Mutating a nanobody against a DUF4878 domain-containing protein

The target, a DUF4878 domain-containing protein from Bacillaceae: MAILCVLAAWFVHSISKSEQEQVIDKFYKSEQEGDFGSSWNLFHSSMKDRFSKNAYVTERSHIYMGHFGVQTFDYEIGNMKKIDDWQNPGTSQKETVYQTEVKLLFKSKFGTFSILQKVYVVKEKEKWVVLWEYENR

The starting binder, a nanobody: QVQLVESGGGLVQAGGSLRLSCAASRSTSSLIVMGWYRQAPGKQRELVADINDGGSTDYADSVKGRFTIARDNAKNTAYLQMNSLKPEDTAVYYCNAVDTKRNLGSLWGQGTQVTVSS

Folding the sequences together gives this model.
């Protein structure tokens, strides 16, 4: 019994995703399903200020269905990189964030292609949220 | 920031030609798709032509055989050659690009008027 409990805990720990990876996975899963409202809800507040939910849903649909001619895509989340002392563009405070690259694969009207997207996971009001764009200097 | 600047619109007689240009303001952008949309008064904006960074193209049925899209990746510039223009081509033409460095963000130009007189 104790040996099986230790092996089960080790197995679960070995396959579990970090909270940061889980939020990225939820974001891109929603995008993959065309549920751009749910993915928008996972954005950092600065992204929400940049795009209203309705504008985001409309534009994302246009990019995928219009520009790429696809209803869905495949994605792979890369290794997470911890960044200490990251400067939040909206404040002078520094914080720890996580960064990854997500590979998107599109079987588009132009043929199959892939894109690497740089994605940050940032803690905001006790929740991990997605931040796509790093503010330009 | 990346901005799209359109040029080449104007007034032309039916059967005439125009060449539209759209230049991105920074060479470091990765614009996977550039293209042209148009909007006539009272109508929805519609795709005219687009082109990916590998040179593959797509055209609306209404312009096939008359319009040609090309791009110069070194200059981040797209060109739309419009031949055999018809009054039905009258619209505001908007350049659009999809930028991979902005997580597939869409960039739109301000638009250029094309008017084809009968």
């Amino acid at each position: 019994m104790a040996i099986l409990c230790v092996l089960a805990a080790w197995f679960v720990h070995s396959i579990s995703k970090s909270e940061q990876e889980q939020v990225i996975d939820k974001f891109y899963k929603s995008e993959q399903e065309g549920d751009f409202g749910s993915s928008w809800n996972l954005f950092h507040s600065s992204m929400k200020d940049r795009f209203s939910k309705n504008a985001y849903v409309t534009e994302r649909s246009h990019i995928y269905m219009g520009h790429f001619g696809v209803q869905t895509f495949d994605y792979e989340i890369g290794n997470m990189k911890k960044i200490d002392d990251w400067q939040n563009p909206g404040t002078s405070q520094k914080e720890t964030v996580y960064q990854t690259e997500v590979k998107l694969l599109f079987k588009s009207k132009f043929g199959t292609f892939s894109i690497l997207q740089k994605v940050y996971v940032v803690k905001e009001k006790e929740k991990w949220v997605v931040l796509w764009e790093y503010e330009n200097r | 920031q990346v901005q799209l600047v359109e040029s080449g619109g104007g007034l032309v007689q039916a059967g005439g030609s125009l060449r539209l240009s759209c230049a991105a303001s920074r060479s470091t952008s990765s614009l996977i798709v550039m293209g042209w949309y148009r909007q006539a008064p009272g109508k929805q904006r519609e795709l005219v032509a687009d082109i990916n960074d590998g040179g593959s193209t797509d055209y609306a049925d209404s312009v096939k055989g008359r319009f040609t899209i090309a791009r110069d990746n070194a200059k981040n510039t797209a060109y739309l050659q419009m031949n055999s223009l018809k009054p039905e081509d009258t619209a505001v033409y908007y350049c659009n690009a999809v930028d991979t460095k902005r997580n597939l963000g869409s960039l739109w130009g301000q638009g250029t008027q094309v008017t084809v007189s009968s």

The site combines a helical stretch of the target, including E59, H62, I63, H67 and F68, with strand residues such as F113 and I115 and a loop bearing K109 and F110. The nanobody's CDR1 lies against F68 and F113, CDR2 meets the loop, and CDR3 runs across helix and strands. Numbering is sequential along each chain, not by an antibody scheme.

All structures and binding effects here are model predictions, not experimental findings. Every mutation is made in the nanobody, and each trial is compared with the template, the best design so far.

1. N96R replaces a CDR3 asparagine that rests against target H67 and hydrogen-bonds to it. Predicted binding is weaker. The arginine keeps a bond to H67, reaches H62 and forms a salt bridge with E59, but binder S106 loses touch with target I63. The long side chain may crowd its neighbors, costing more than the charge pair returns.

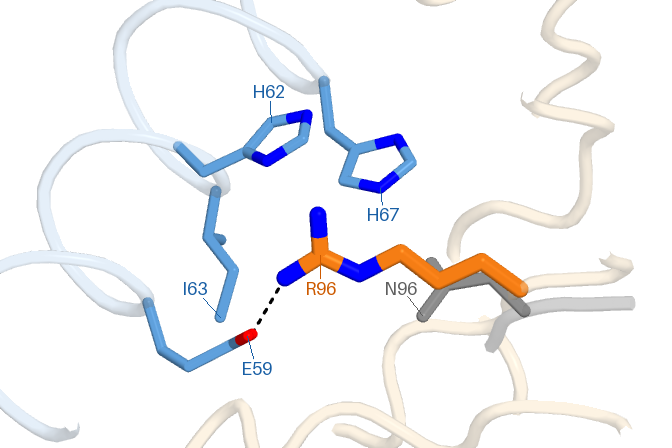
N96R beside target E59, H62, I63 and H67, with the old side chain gray, the new one orange and target residues blue. Only one of the repeated predictions is pictured each time, with dashes for its possible hydrogen bonds; a bond that most other predictions lack is treated as absent in the text.

2. D50Y changes a CDR2 aspartate that forms a salt bridge with target K109 and touches F110. The mutation is predicted to destabilize the complex greatly. No reliable binding arrangement emerges, so new contacts cannot be read. Both the lost charge and the bulky ring are plausible causes.

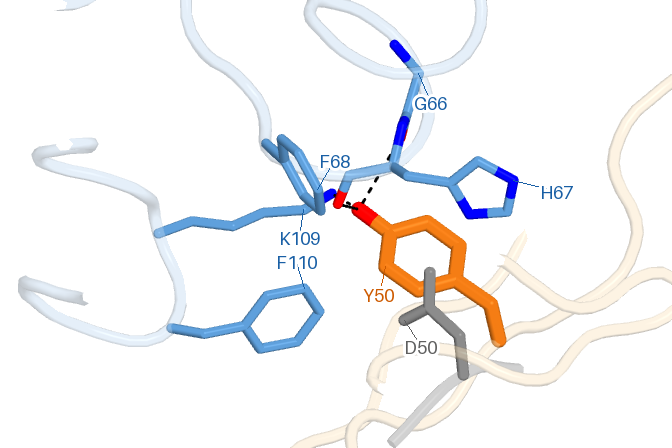
D50Y with target G66, H67, F68, K109 and F110.

3. I32W+V33E alters neighbors in CDR1. Both touch target F68, while I32 also meets F113 and V33 meets F110. This variant is predicted to bind far more weakly, and its placement is uncertain. A large ring may not fit, and a carboxylate is costly to bury among phenylalanines, but the two effects cannot be separated.

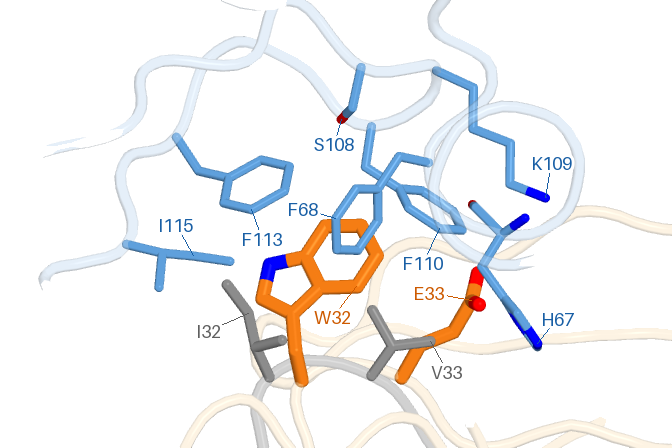
I32W+V33E near target H67, F68, K109, F110, F113 and I115.

4. S56Q+T57A changes a CDR2 serine that lies against target F110 and a threonine that only grazes it. The pair is predicted to stabilize the complex and becomes the template. Q56 still meets F110, and A57 remains peripheral. Elsewhere, binder W108 gains a hydrogen bond and contact with target E59, while binder V33 and S106 lose touch with F110 and I63, respectively. The interface may settle differently, though neither mutation can be credited alone.

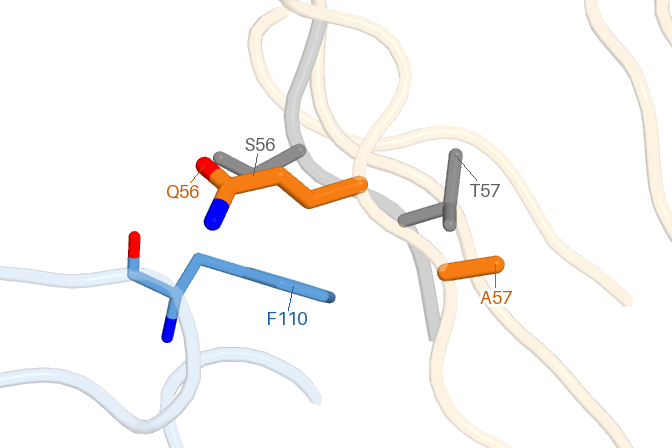
S56Q+T57A beside target F110.

5. N52S+R102N replaces a CDR2 asparagine touching target F110 and a CDR3 arginine close to the like charge of target R50. Predicted binding is essentially unchanged, and the template stays. S52 keeps the F110 contact, binder V33 regains its own, and N102 only brushes target Y134 and E135. Removing the apparent repulsion brings no net benefit in this pairing.

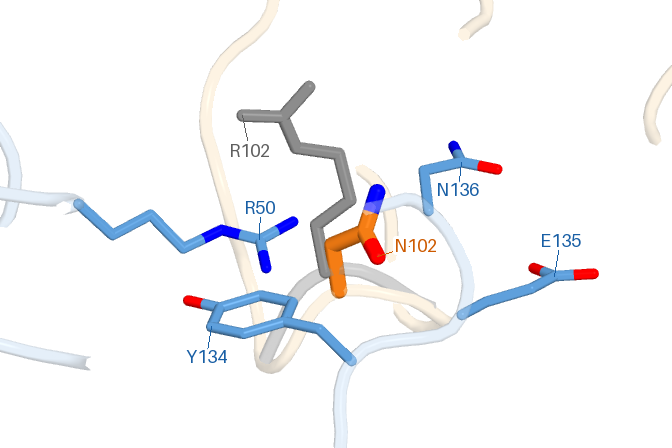
R102N with target R50, Y134, E135 and N136.

6. N103M changes a CDR3 residue that lies against target W132 and bonds through its backbone to R60. The variant is predicted to bind more weakly. Methionine keeps that bond but shifts to target I115. Binder L104 moves onto W132, giving up F68, F106 and its own backbone bond to R60. Displacing this leucine probably outweighs the gains, which include a backbone bond from binder S106 to target E59.

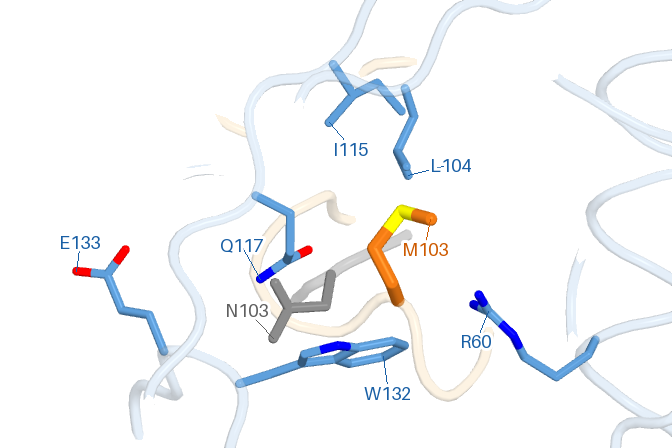
N103M among target R60, L104, I115, Q117, W132 and E133.

7. S106L replaces a CDR3 serine that, in the template, hydrogen-bonds to target E59. Predicted binding is stronger, and the mutation is carried forward. Leucine lies across target E59, H62 and I63. Covering this patch with a nonpolar side chain seems worth more than the serine's bond, even though binder W108 lets go of E59 and N96 sits less snugly against H67.

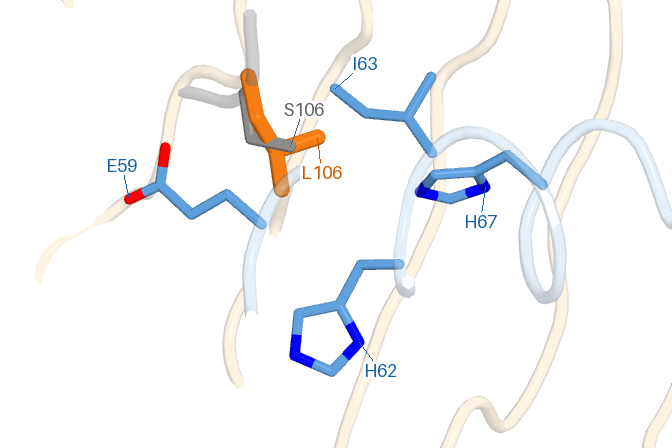
S106L beside target E59, H62, I63 and H67.

8. A57I enlarges a CDR2 residue at the fringe of target F110. Predicted binding is much weaker. Isoleucine gains no real contact, while binder Y37 loses a hydrogen bond to the backbone of target H62, and binder L47 and D50 lose close contact with G66 and H67. The extra bulk may shift CDR2 and the adjoining framework, though the local contacts do not show how.

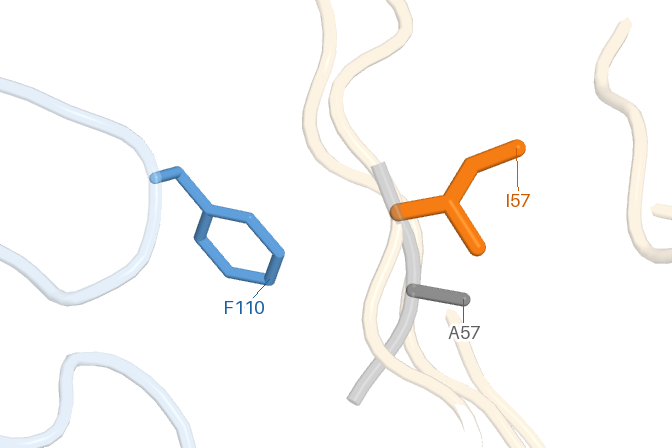
A57I next to target F110.

9. D50H replaces the aspartate that now hydrogen-bonds to target H67, besides pairing with K109 and touching F110. A large destabilization of the complex is predicted, with no dependable placement of the nanobody. Histidine can form hydrogen bonds but, like tyrosine, is larger and lacks the negative charge. This position appears to need a compact acid.

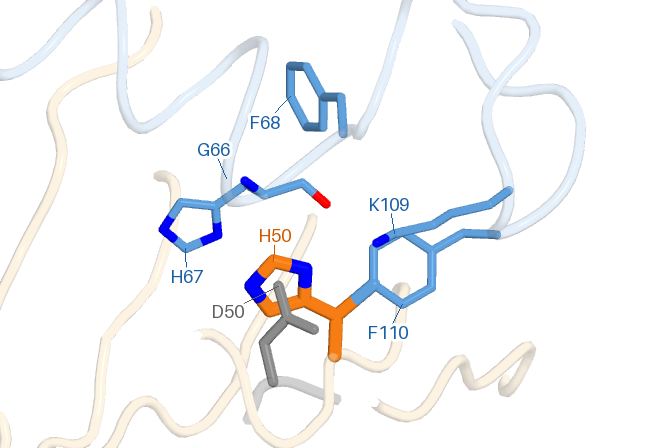
D50H with target G66, H67, F68, K109 and F110.

10. A57L+L106H changes the alanine bordering target F110 and the leucine covering E59, H62 and I63. The variant is predicted to bind far more weakly. L57 stays peripheral, and H106 hydrogen-bonds to target H62 and H67. However, binder V33, Y37 and L47 lose interactions with H67, H62 and G66, respectively. Either mutation could be responsible, and the losses partly repeat those of A57I.

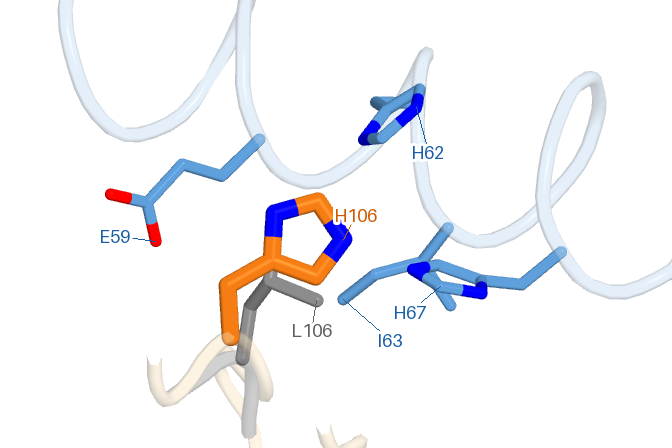
L106H beside target E59, H62, I63 and H67.

11. G35E adds a side chain to a CDR1 glycine that only skirts target H67. Predicted binding falls sharply, and the model cannot place the nanobody with confidence. There is probably too little room here for a long, charged group.

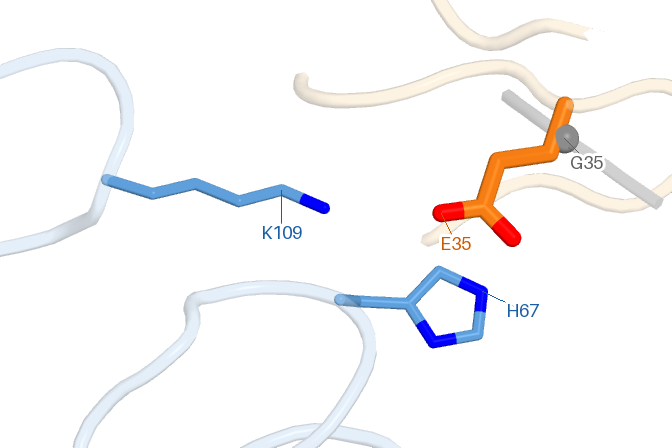
G35E near target H67 and K109.

12. V33Y replaces the CDR1 valine resting against target H67 and F68. This is predicted to destabilize the complex severely. Tyrosine keeps both contacts and adds F110 and F113, yet binder Y37, L47 and D50 lose interactions with the target helix. The ring may act as a wedge, gaining contacts of its own while prying its neighbors away.

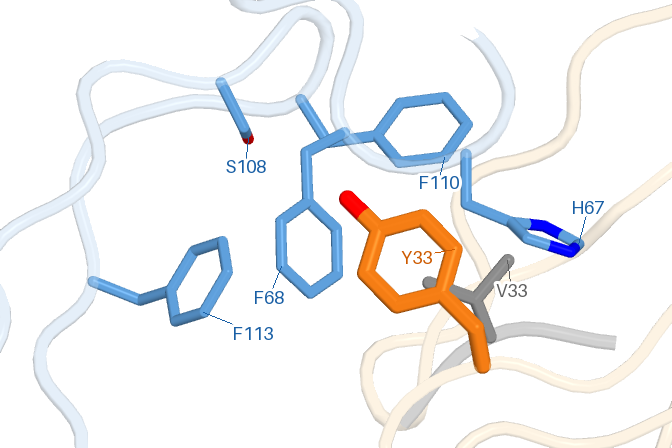
V33Y among target H67, F68, S108, F110 and F113.

13. L106R changes the leucine on target E59, H62 and I63, this time alone. Predicted binding is much weaker. Arginine forms a salt bridge with E59 and touches H62, I63 and H67, but the same V33, Y37 and L47 interactions disappear as in trial 10. As with N96R, reaching E59 seems to disturb the surrounding fit.

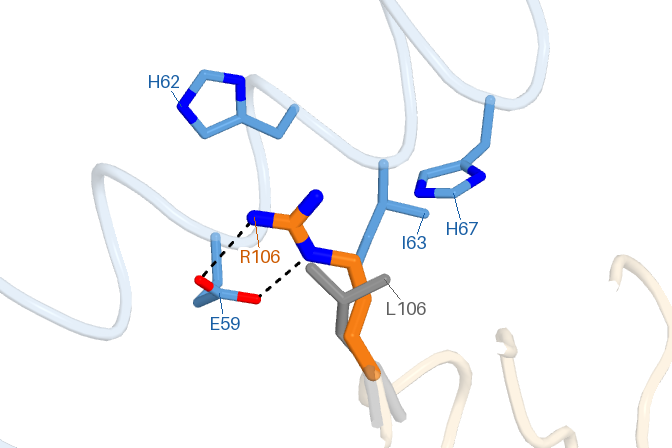
L106R beside target E59, H62, I63 and H67.

14. N96T replaces the asparagine hydrogen-bonded to target H67. The variant is predicted to bind more tightly and becomes the template. Threonine preserves the bond, and binder L104 gains contact with target Y64. A compact, branched side chain that suits a strand may help seat CDR3, whereas arginine seemed to crowd it.

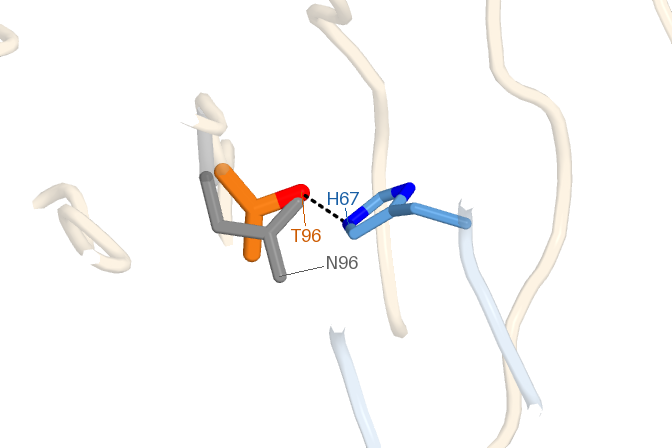
N96T next to target H67.

15. V98Y enlarges a CDR3 valine touching target I63, H67 and F68. Predicted binding is about the same, so the template is kept. Tyrosine trades H67 for I115. Binder R102 gains a salt bridge with target E133, N103 a bond to the W132 backbone, and L104 a contact with F51. Against that, binder V33 leaves F68, Q56 loses a bond to the F110 backbone, and N103 loses its bond to R60. These changes apparently cancel.

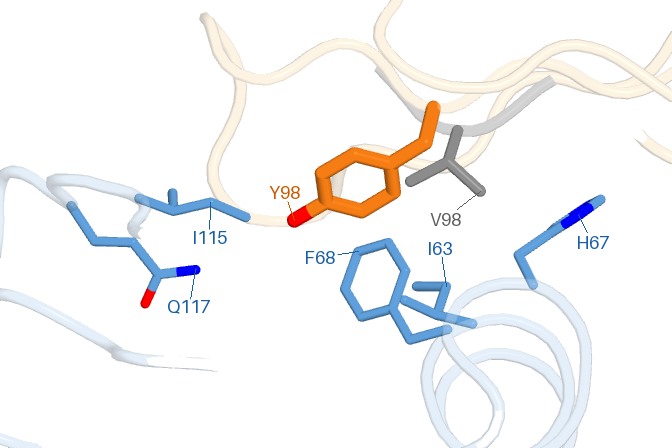
V98Y among target I63, H67, F68, I115 and Q117.

16. V33I+I51F changes the valine now touching target H67, F68 and F110, and a CDR2 isoleucine that hardly reaches F110. The pair is predicted to destabilize the complex greatly. I33 keeps only H67 and F68, and F51 makes no consistent target contact. Hydrogen bonds from binder Q56, N103 and L104 to target F110, Q117 and R60, respectively, are lost. The added bulk may distort the loops, but neither mutation is isolated.

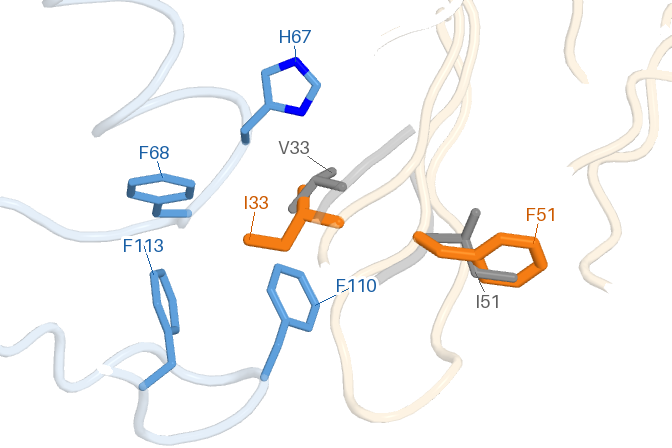
V33I+I51F with target H67, F68, F110 and F113.

The best design comes from trial 14 and carries S56Q+T57A+N96T+S106L. It is predicted to bind far more tightly than the starting nanobody, with a confidently modelled interface.

Its sequence: QVQLVESGGGLVQAGGSLRLSCAASRSTSSLIVMGWYRQAPGKQRELVADINDGGQADYADSVKGRFTIARDNAKNTAYLQMNSLKPEDTAVYYCTAVDTKRNLGLLWGQGTQVTVSS

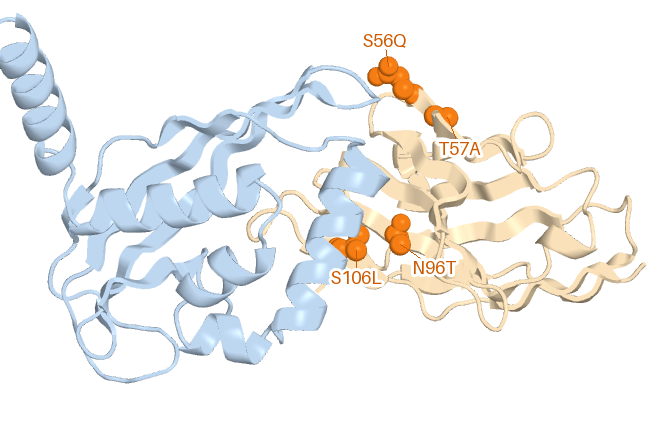
The final complex, with the target pale blue, the binder pale orange and side chains that differ from the start as orange spheres.

Against this target, the predictions favor a close fit around H67 and F68. Binder I32, V33, V98 and L104 supply nonpolar contacts, T96 offers a short hydrogen-bonding side chain to H67, and framework Y37 and L47 hold the adjacent helix. Leucine is the preferred residue tried at binder position 106, covering target E59, H62 and I63. At the target's K109 and F110 loop, the models favor a compact acid at binder position 50, supported by D58 and by Q56 paired with a small A57. Keeping N103 appears to help L104 stay seated among the target's aromatic residues.

The predictions disfavor rings at binder positions 33 and 50, glutamate in place of G35, bulky nonpolar residues at 57, and arginine reaching for target E59 from 96 or 106. A new contact appears to help only when the rest of the interface can stay well seated.